Client: The target is the adenylation domain of an NAD-dependent DNA ligase from Caudoviricetes: MNNEEIKTLIRRRRAQMLVHSYLYYHTDDPIITDECWQFWANNLEQLQTENPKCCKIGFYDKEFKDWDGTTGMHLPSNIIIKQKAEQVSRAFHKLKETENYT

The starting minibinder is: MKKKKKKALSKLLAQMLDYAIDQDDSILDKIVKYIKSHRSVFKELAKSGLTEEEREKIFEEILKEIQKED

Folding the sequences together gives this model.
């Protein structure tokens, strides 16, 4: 992967951690398991450690600097994160509705 | 047994949404419609044993297909 691809991946992983931490701590309605959350957290931590030149992307750079991937409790929660998390939750539940049955 | 299969599919659905997490809100709605109309494809993808990178390439192709509707 080139540096631009790595930066894109880091941005996506940061968005994943922000959204899913919000759902867990602020709505008590997560759509991924703790194991899945930890998998993506470890992936982000590894990406940032292995690619320090790619960590200044203008997307929560300060909040994820020195973040060790052990918890999302102290990650930011603002209106932008809330709105995205709610959109993702609604989309997921729409998909799960077609699997709900007796 | 059905629990493992549903868990694998649920994980994949969340991964597709995560792949598009930084896209426009209208794209999320289109993804929901696409997955509903191609459920067998996503069920097979959940069983496939592909790496995360291989799945993301497939998700990229799906996004291109969704965007053709414009």
């Amino acid at each position: 992967m080139n540096n631009e691809e790595i930066k894109t991946l880091i941005r996506r992983r940061r968005a994943q951690m922000l959204v899913h931490s919000y759902l867990y701590y602020h709505t008590d309605d997560p759509i991924i398991t703790d194991e899945c959350w930890q998998f993506w957290a470890n992936n982000l931590e590894q990406l940032q450690t292995e690619n320090p030149k790619c960590c200044k992307i203008g997307f929560y750079d300060k909040e994820f600097k020195d973040w060790d991937g052990t918890t999302g409790m102290h990650l930011p929660s603002n209106i932008i994160i809330k709105q995205k998390a709610e959109q993702v939750s609604r989309a997921f539940h729409k998909l799960k509705e077609t699997e709900n049955y007796t | 047994m059905k629990k493992k299969k549903k868990k694998a599919l649920s994980k994949l659905l969340a991964q597709m949404l995560d792949y598009a997490i930084d896209q426009d809100d209208s794209i999320l709605d289109k993804i929901v419609k696409y997955i509903k109309s191609h459920r067998s494809v996503f069920k097979e993808l959940a069983k496939s044993g592909l790496t995360e990178e291989e799945r993301e390439k497939i998700f990229e192709e799906i996004l291109k297909e969704i965007q053709k509707e414009d």

Consultant: Every structure and outcome here is computed, not measured.

Client: Suppose the binder carries p.Ala14Ile, p.Asp18Leu and p.Glu56Asp. Is it predicted to bind more poorly?

Consultant: Yes, more poorly. In the parent, Ala14 grazes target Ile31, Ile32 and Phe92, Asp18 hydrogen-bonds to target Gln16 and His20, and Glu56 forms a salt bridge with target Arg13. Leucine cannot make those hydrogen bonds, but the variant has no reliable placement, and no mutation can be singled out.

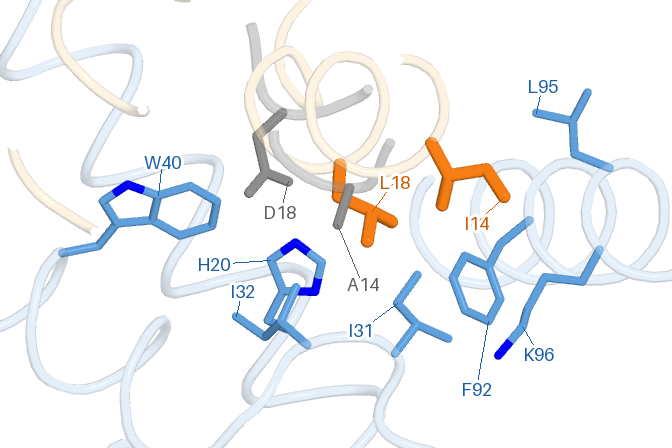
p.Asp18Leu and p.Ala14Ile near target His20, Ile31 and Phe92, with old side chains gray, new ones orange and target residues blue. Only one of the repeated predictions is pictured each time, with dashes for its possible hydrogen bonds; the text follows the consensus of the predictions, so the two can differ.

Client: Weaker or stronger in the predictions: p.Leu17Lys, p.Arg39Lys and p.Glu52Tyr?

Consultant: Much weaker, with no dependable pose. The parent's Leu17 rests on target Ala91 and Phe92, Arg39 on target Thr98, and Glu52 on target Phe39 and Trp40. Putting lysine's charge against a hydrophobic patch is one possible cause.

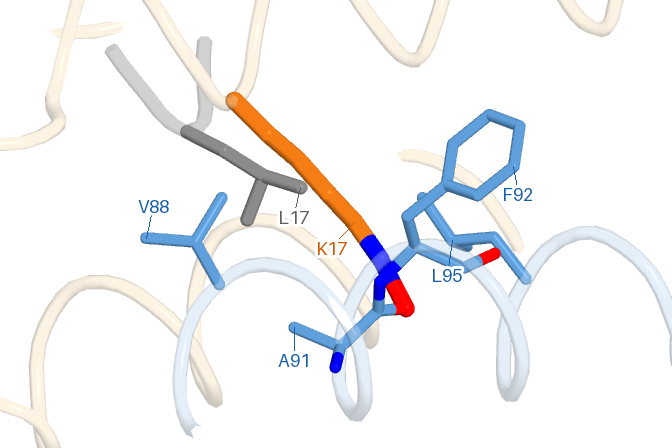
p.Leu17Lys beside target Ala91, Phe92 and Leu95.

Client: Do p.Lys2Tyr, p.Lys7Ser and p.Arg39Asp leave predicted binding unchanged?

Consultant: No, it goes down, and the pose becomes uncertain. The binder's Lys2 has no lasting contact, and Lys7 only brushes target Thr33. Replacing Arg39 reverses a charge near target Glu99, which might matter, though this trial cannot isolate it.

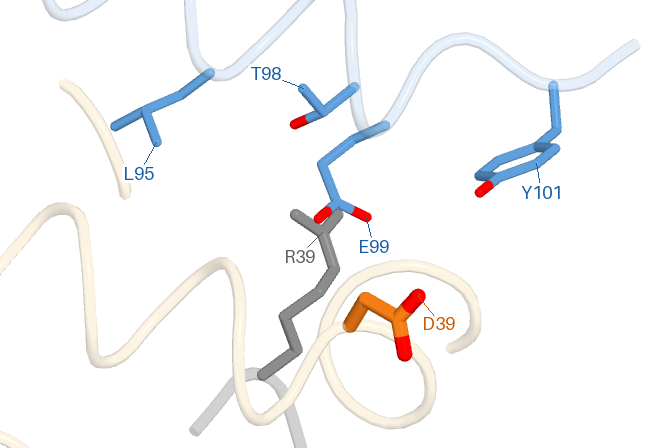
p.Arg39Asp near target Thr98 and Glu99.

Client: Suppose it has p.Tyr19Gly, p.Ile21Tyr and p.Arg39Leu. Do you expect a poorer binder?

Consultant: Yes, far poorer, with no credible placement. The parent's Tyr19 lies against target Arg12, and Ile21 nestles among target Ala15, Gln16 and Val19. Glycine removes a ring and can loosen a helix, while tyrosine may crowd position 21.

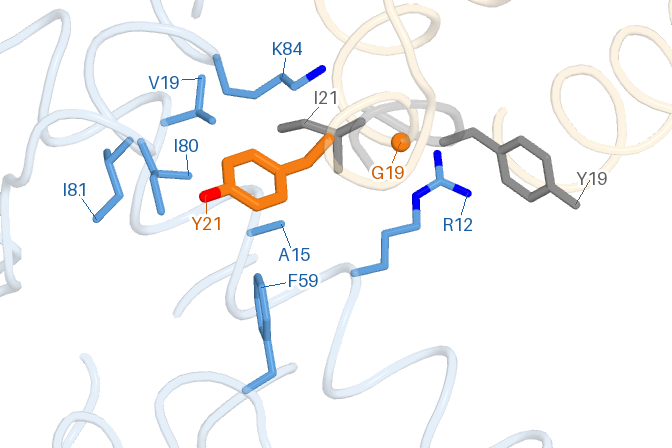
p.Ile21Tyr and p.Tyr19Gly near target Arg12, Ala15 and Val19.

Client: Is predicted binding weaker or stronger with p.Glu56Asp alone?

Consultant: Much weaker, and the pose is unresolved. Aspartate keeps the charge that pairs with target Arg13, but is shorter and less suited to the binder's fourth helix. Oddly, the first trial includes this mutation and suffers less.

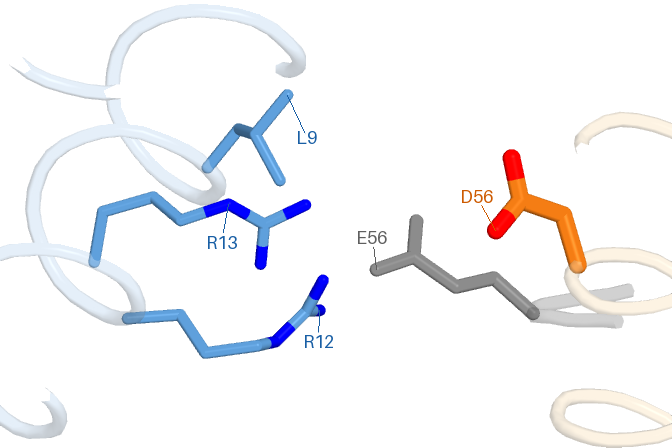
p.Glu56Asp, laid onto the parent's pose, near target Arg12 and Arg13.

Client: Does p.Glu56Arg leave modelled binding unchanged?

Consultant: Yes, about unchanged. Arg56 has no persistent contact, so the bridge to target Arg13 goes, as does binder Asp22's to target Arg11. Binder Ser10 switches its hydrogen bond from target Lys96 to Glu99. Losing the Arg13 bridge therefore cannot by itself explain aspartate's result; length or helix preference may count. The parent stays.

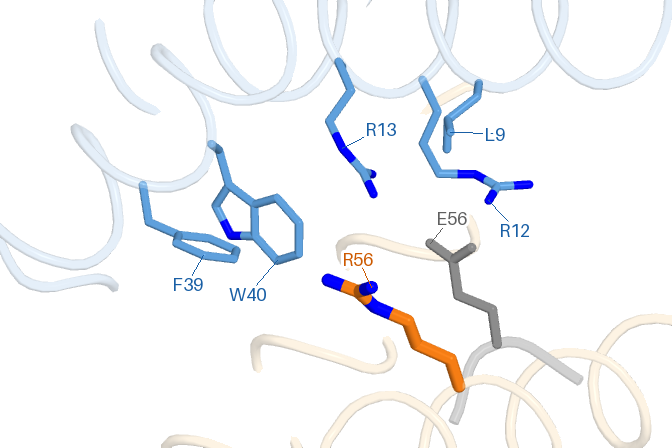
p.Glu56Arg near target Arg13, Phe39 and Trp40.

Client: Suppose p.Leu28Ala is present. Is the binder predicted to be poorer?

Consultant: Yes, far poorer. Leu28, on the binder's second helix, leans on target Gln87, and with alanine no trustworthy pose emerges. Leucine's bulk probably supports the interface, the binder's fold or both.

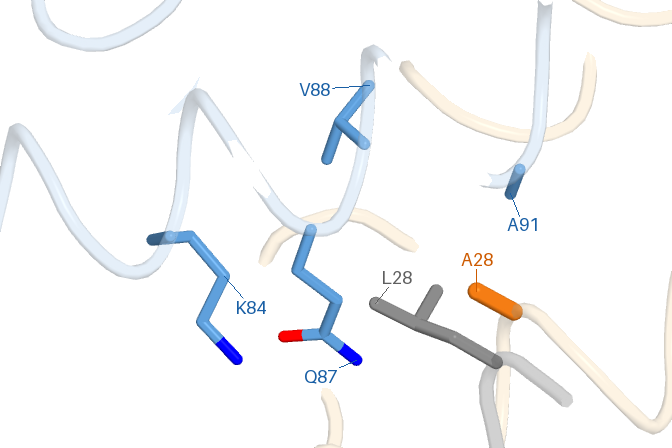
p.Leu28Ala beside target Gln87, Val88 and Ala91.

Client: Weaker or stronger, as computed: p.Ser10Pro, p.Ile21Glu and p.Arg39Lys?

Consultant: Much weaker, with no settled placement. Proline removes Ser10's hydroxyl, which bonds to target Lys96, and may kink the binder's first helix. Glutamate brings charge against target Ala15 and Val19. Either could hurt.

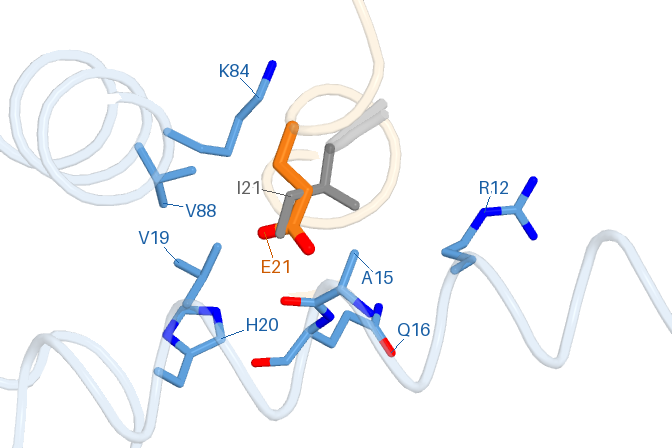
p.Ile21Glu among target Ala15, Gln16 and Val19.

Client: Is expected binding unchanged by p.Lys2Arg, p.Leu13Arg and p.Val32Ile?

Consultant: No, it falls, and the pose is doubtful. The parent's Leu13 contacts target Phe92 and Leu95, while Val32 meets target Ala91, Lys94 and Leu95. Arginine seems ill suited to that greasy surface, but its effect is not isolated.

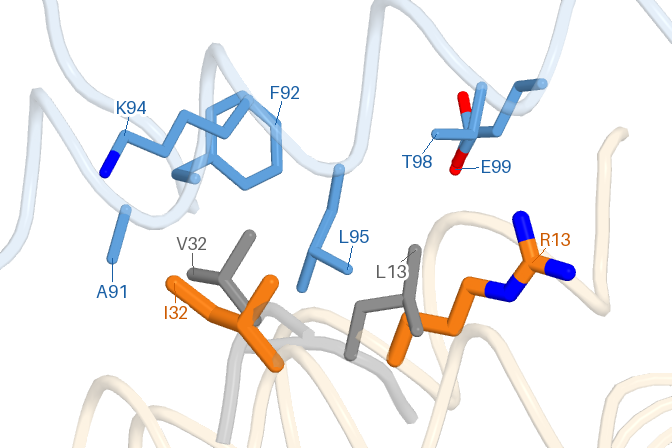
p.Val32Ile and p.Leu13Arg near target Ala91, Phe92 and Leu95.

Client: Suppose we have p.Asp18Ser, p.Asp29Arg and p.Asp70Asn. Is predicted binding poorer?

Consultant: No, far better. Ser18 keeps a hydrogen bond to target His20, bonds to target Gln16 through backbone, and now touches target Trp40. Binder Ala14 settles against target Ile31, while Asp25 loses its hydrogen bond to target Gln87. Arg29 and Asn70 make no lasting contact. A small, neutral residue may fit position 18 better, but each mutation removes negative charge, so credit stays shared. This becomes the parent.

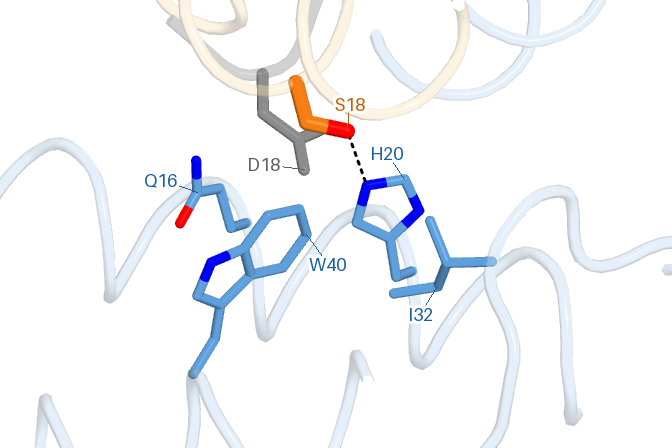
p.Asp18Ser beside target Gln16, His20 and Trp40.

Client: Weaker or stronger in the model: the new parent with p.Ser10Asp?

Consultant: Weaker. The hydrogen bond to target Lys96 becomes a salt bridge, but Asp10 also sits close to target Glu99. Repulsion between the acids may outweigh the gain.

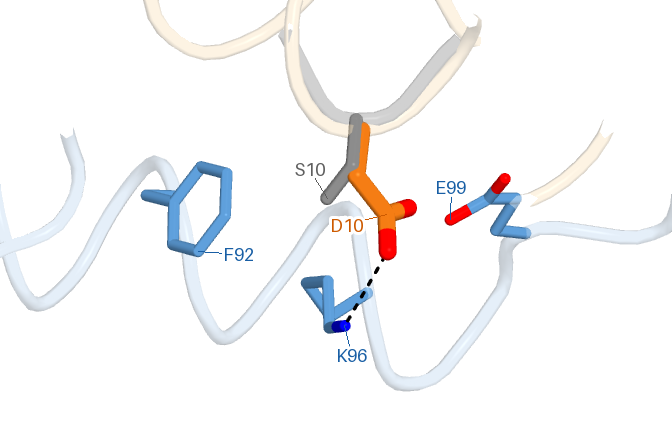
p.Ser10Asp near target Lys96 and Glu99.

Client: Does p.Ile21Leu leave predicted binding unchanged?

Consultant: No, it goes up. Leu21 keeps isoleucine's contacts with target Ala15, Gln16, Val19 and Val88, and reaches His20 too. Branching farther from the backbone seems to suit this hollow. Binder Gln15 gains contact with target Cys36, and Asp22 with target Arg11 and Arg12, although some contacts go, including Ser10's hydrogen bond to target Lys96. Leu21 is carried forward.

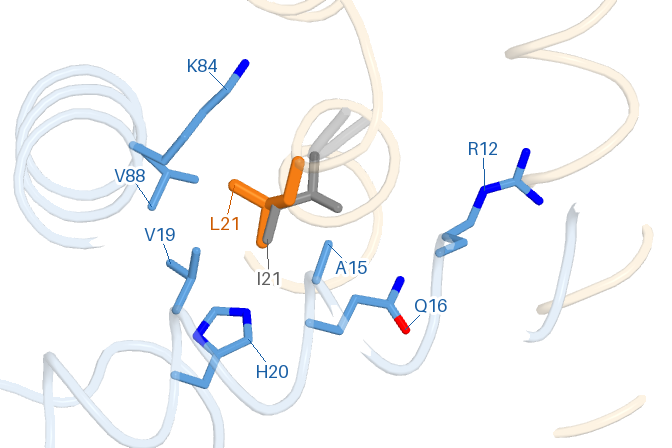
p.Ile21Leu among target Ala15, Val19, His20 and Val88.

Client: Suppose this parent takes p.Ser10Asp. Is it a poorer binder, as modelled?

Consultant: Yes, poorer. Ser10 now rests on target Phe92. Aspartate keeps that contact and bridges to target Lys96, but binder Gln15, Leu21 and Leu28 lose touch with target Trp40, His20 and Ala91, respectively. In both parents, the charge seems to cost more than the bridge returns.

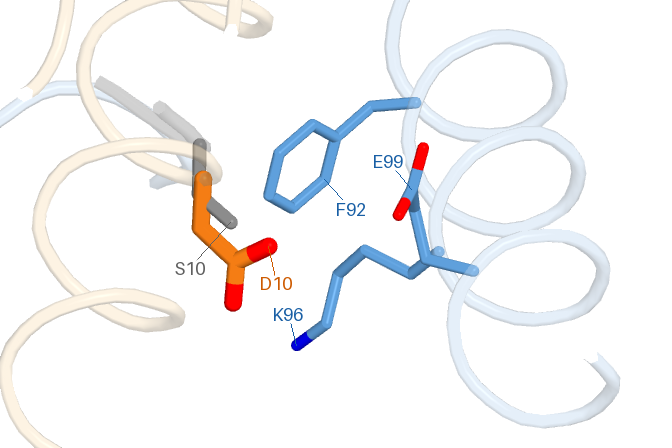
p.Ser10Asp beside target Phe92 and Lys96.

Client: Is p.Leu28Ile predicted to be weaker or stronger?

Consultant: Weaker. Ile28 still meets target Gln87 but trades Ala91 for Val88. Binder Tyr19 gains hydrogen bonds to target Arg12, while Gln15 and Leu21 slip off target Trp40 and His20. Together with alanine's result, this suggests shape matters as well as size.

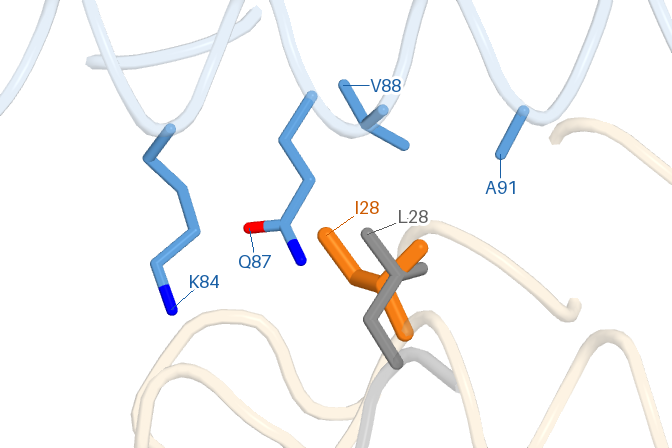
p.Leu28Ile beside target Gln87, Val88 and Ala91.

Client: Does p.Lys11Gln leave computed binding unchanged?

Consultant: Yes, essentially. Lys11 only skims target Thr33, whereas Gln11 hydrogen-bonds to the target's backbone at Ile31 and Thr33 and lies against Ile32 and Thr33. Binder Leu21 loses target His20, perhaps offsetting that. The parent keeps lysine.

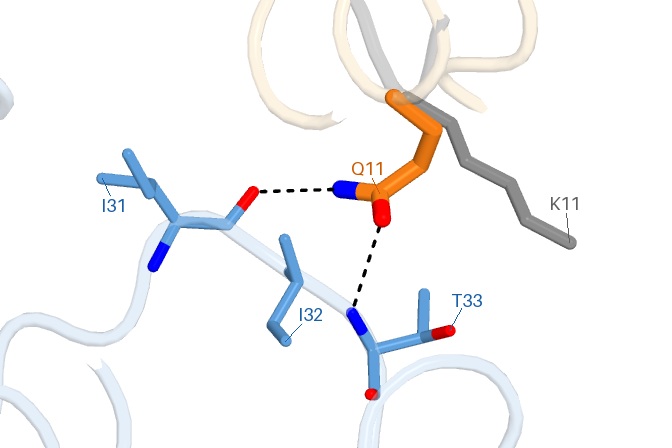
p.Lys11Gln beside target Ile31, Ile32 and Thr33.

Client: Suppose p.Leu21Ser, p.Ile35Gln and p.Glu56Leu come together. Do you expect poorer binding?

Consultant: Yes, far poorer, with no reliable pose. Polar residues replace Leu21 in its hollow and Ile35 against target Leu95. Leucine also cannot reproduce Glu56's salt bridge to target Arg13 or its hydrogen bond, in this parent, to target Trp40. Any of these may contribute.

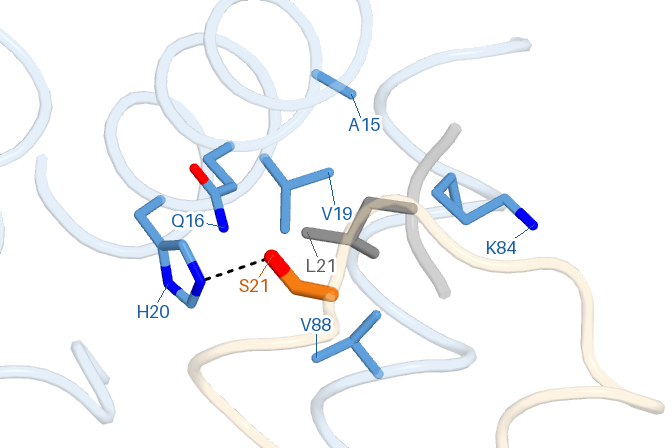
p.Leu21Ser among target Ala15, Val19 and His20.

Client: Weaker or stronger, by prediction: p.Glu52Gln?

Consultant: Weaker. Both side chains lie on target Phe39, so the local contact does not explain it. Elsewhere, binder Lys11 gains a salt bridge to target Glu35, but Gln15, Leu21 and Leu28 each lose some packing, suggesting a shifted fit.

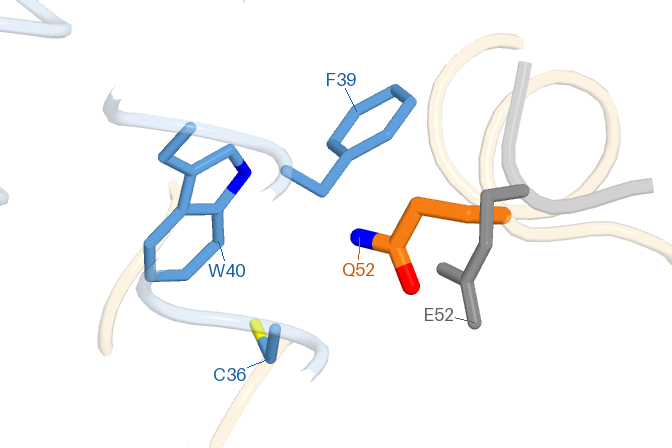
p.Glu52Gln near target Phe39 and Trp40.

Client: Do p.Ser10Asp, p.Lys43Arg and p.Glu53Lys leave predicted binding unchanged?

Consultant: No, it drops. Arg43 gains a salt bridge to target Glu99, but Lys53 only grazes target Phe39, where Glu53 sits snugly. Asp10 touches target Phe92 and Lys96 without a bridge. Since p.Ser10Asp alone is already unfavorable, the others' effects remain unclear.

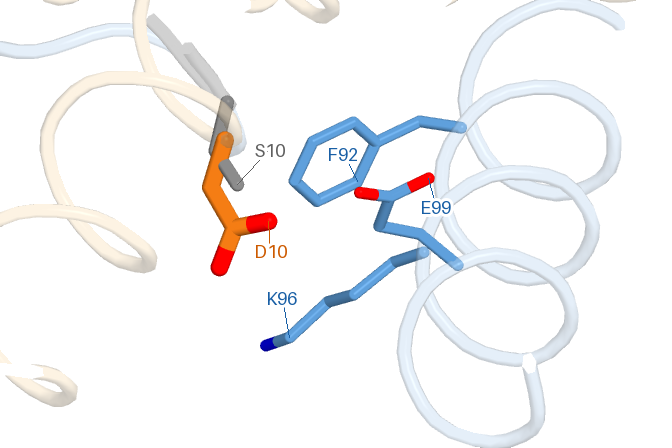
p.Ser10Asp near target Phe92, Lys96 and Glu99.

Client: Suppose the binder has p.Tyr19Trp, p.Asp24Ser and p.Leu28Glu. Is it modelled as poorer?

Consultant: Yes, far poorer. Trp19 still lies on target Arg12, and Ser24 loses only a glancing contact with target Lys84. Glu28 hardly reaches target Lys84, Gln87 and Val88, giving up leucine's packing on Gln87 and Ala91. That fits the other losses at position 28, without proving it responsible.

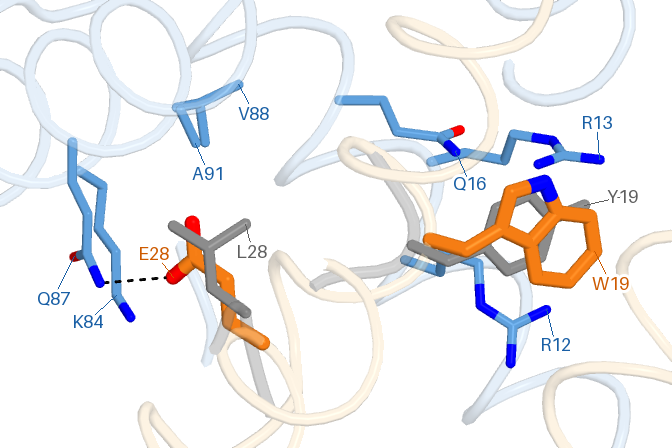
p.Leu28Glu and p.Tyr19Trp near target Arg12, Gln87 and Ala91.

Client: Which design is best overall?

Consultant: The one carrying p.Asp18Ser, p.Ile21Leu, p.Asp29Arg and p.Asp70Asn. It has a confidently modelled interface and is predicted to bind far better than the start.

Its sequence is: MKKKKKKALSKLLAQMLSYALDQDDSILRKIVKYIKSHRSVFKELAKSGLTEEEREKIFEEILKEIQKEN

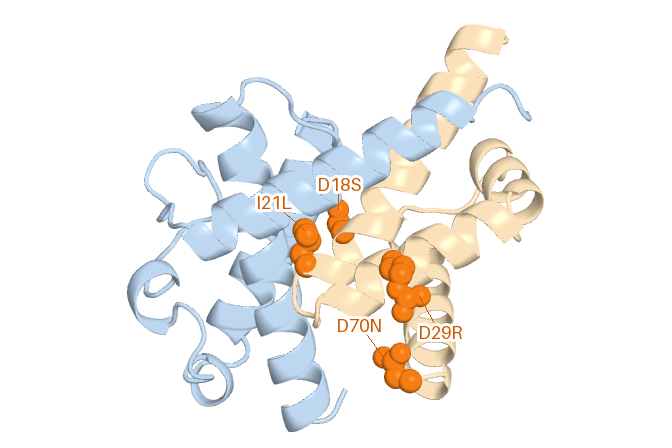
The final complex, with the target pale blue, the binder pale orange and side chains that differ from the start as orange spheres.

Client: What does this target want from a binder?

Consultant: The predictions favor leucine at binder position 21, in the hollow around target Ala15, Val19 and His20, and at 28, against target Gln87 and Ala91. Binder Leu17, Val32 and Ile35 add hydrophobic cover around target Phe92 and Leu95, though none is tested alone.

They favor serine over aspartate at binder position 10, and probably a small hydrogen-bonding residue at 18. Binder Asp22 and Asp25 pair with target Arg12 and Lys84, while Glu52 and Glu56 lie along target Phe39 and Trp40. Position 56 tolerates arginine in the starting design, so a long side chain may matter more than its charge.

The predictions argue against aspartate at binder positions 10 and 56, glutamine at 52, and shrinking or reshaping Leu28. More tentatively, they disfavor charged or polar replacements for the hydrophobic contacts. An extra salt bridge or hydrogen bond is no assurance of better predicted binding, especially when packing elsewhere loosens.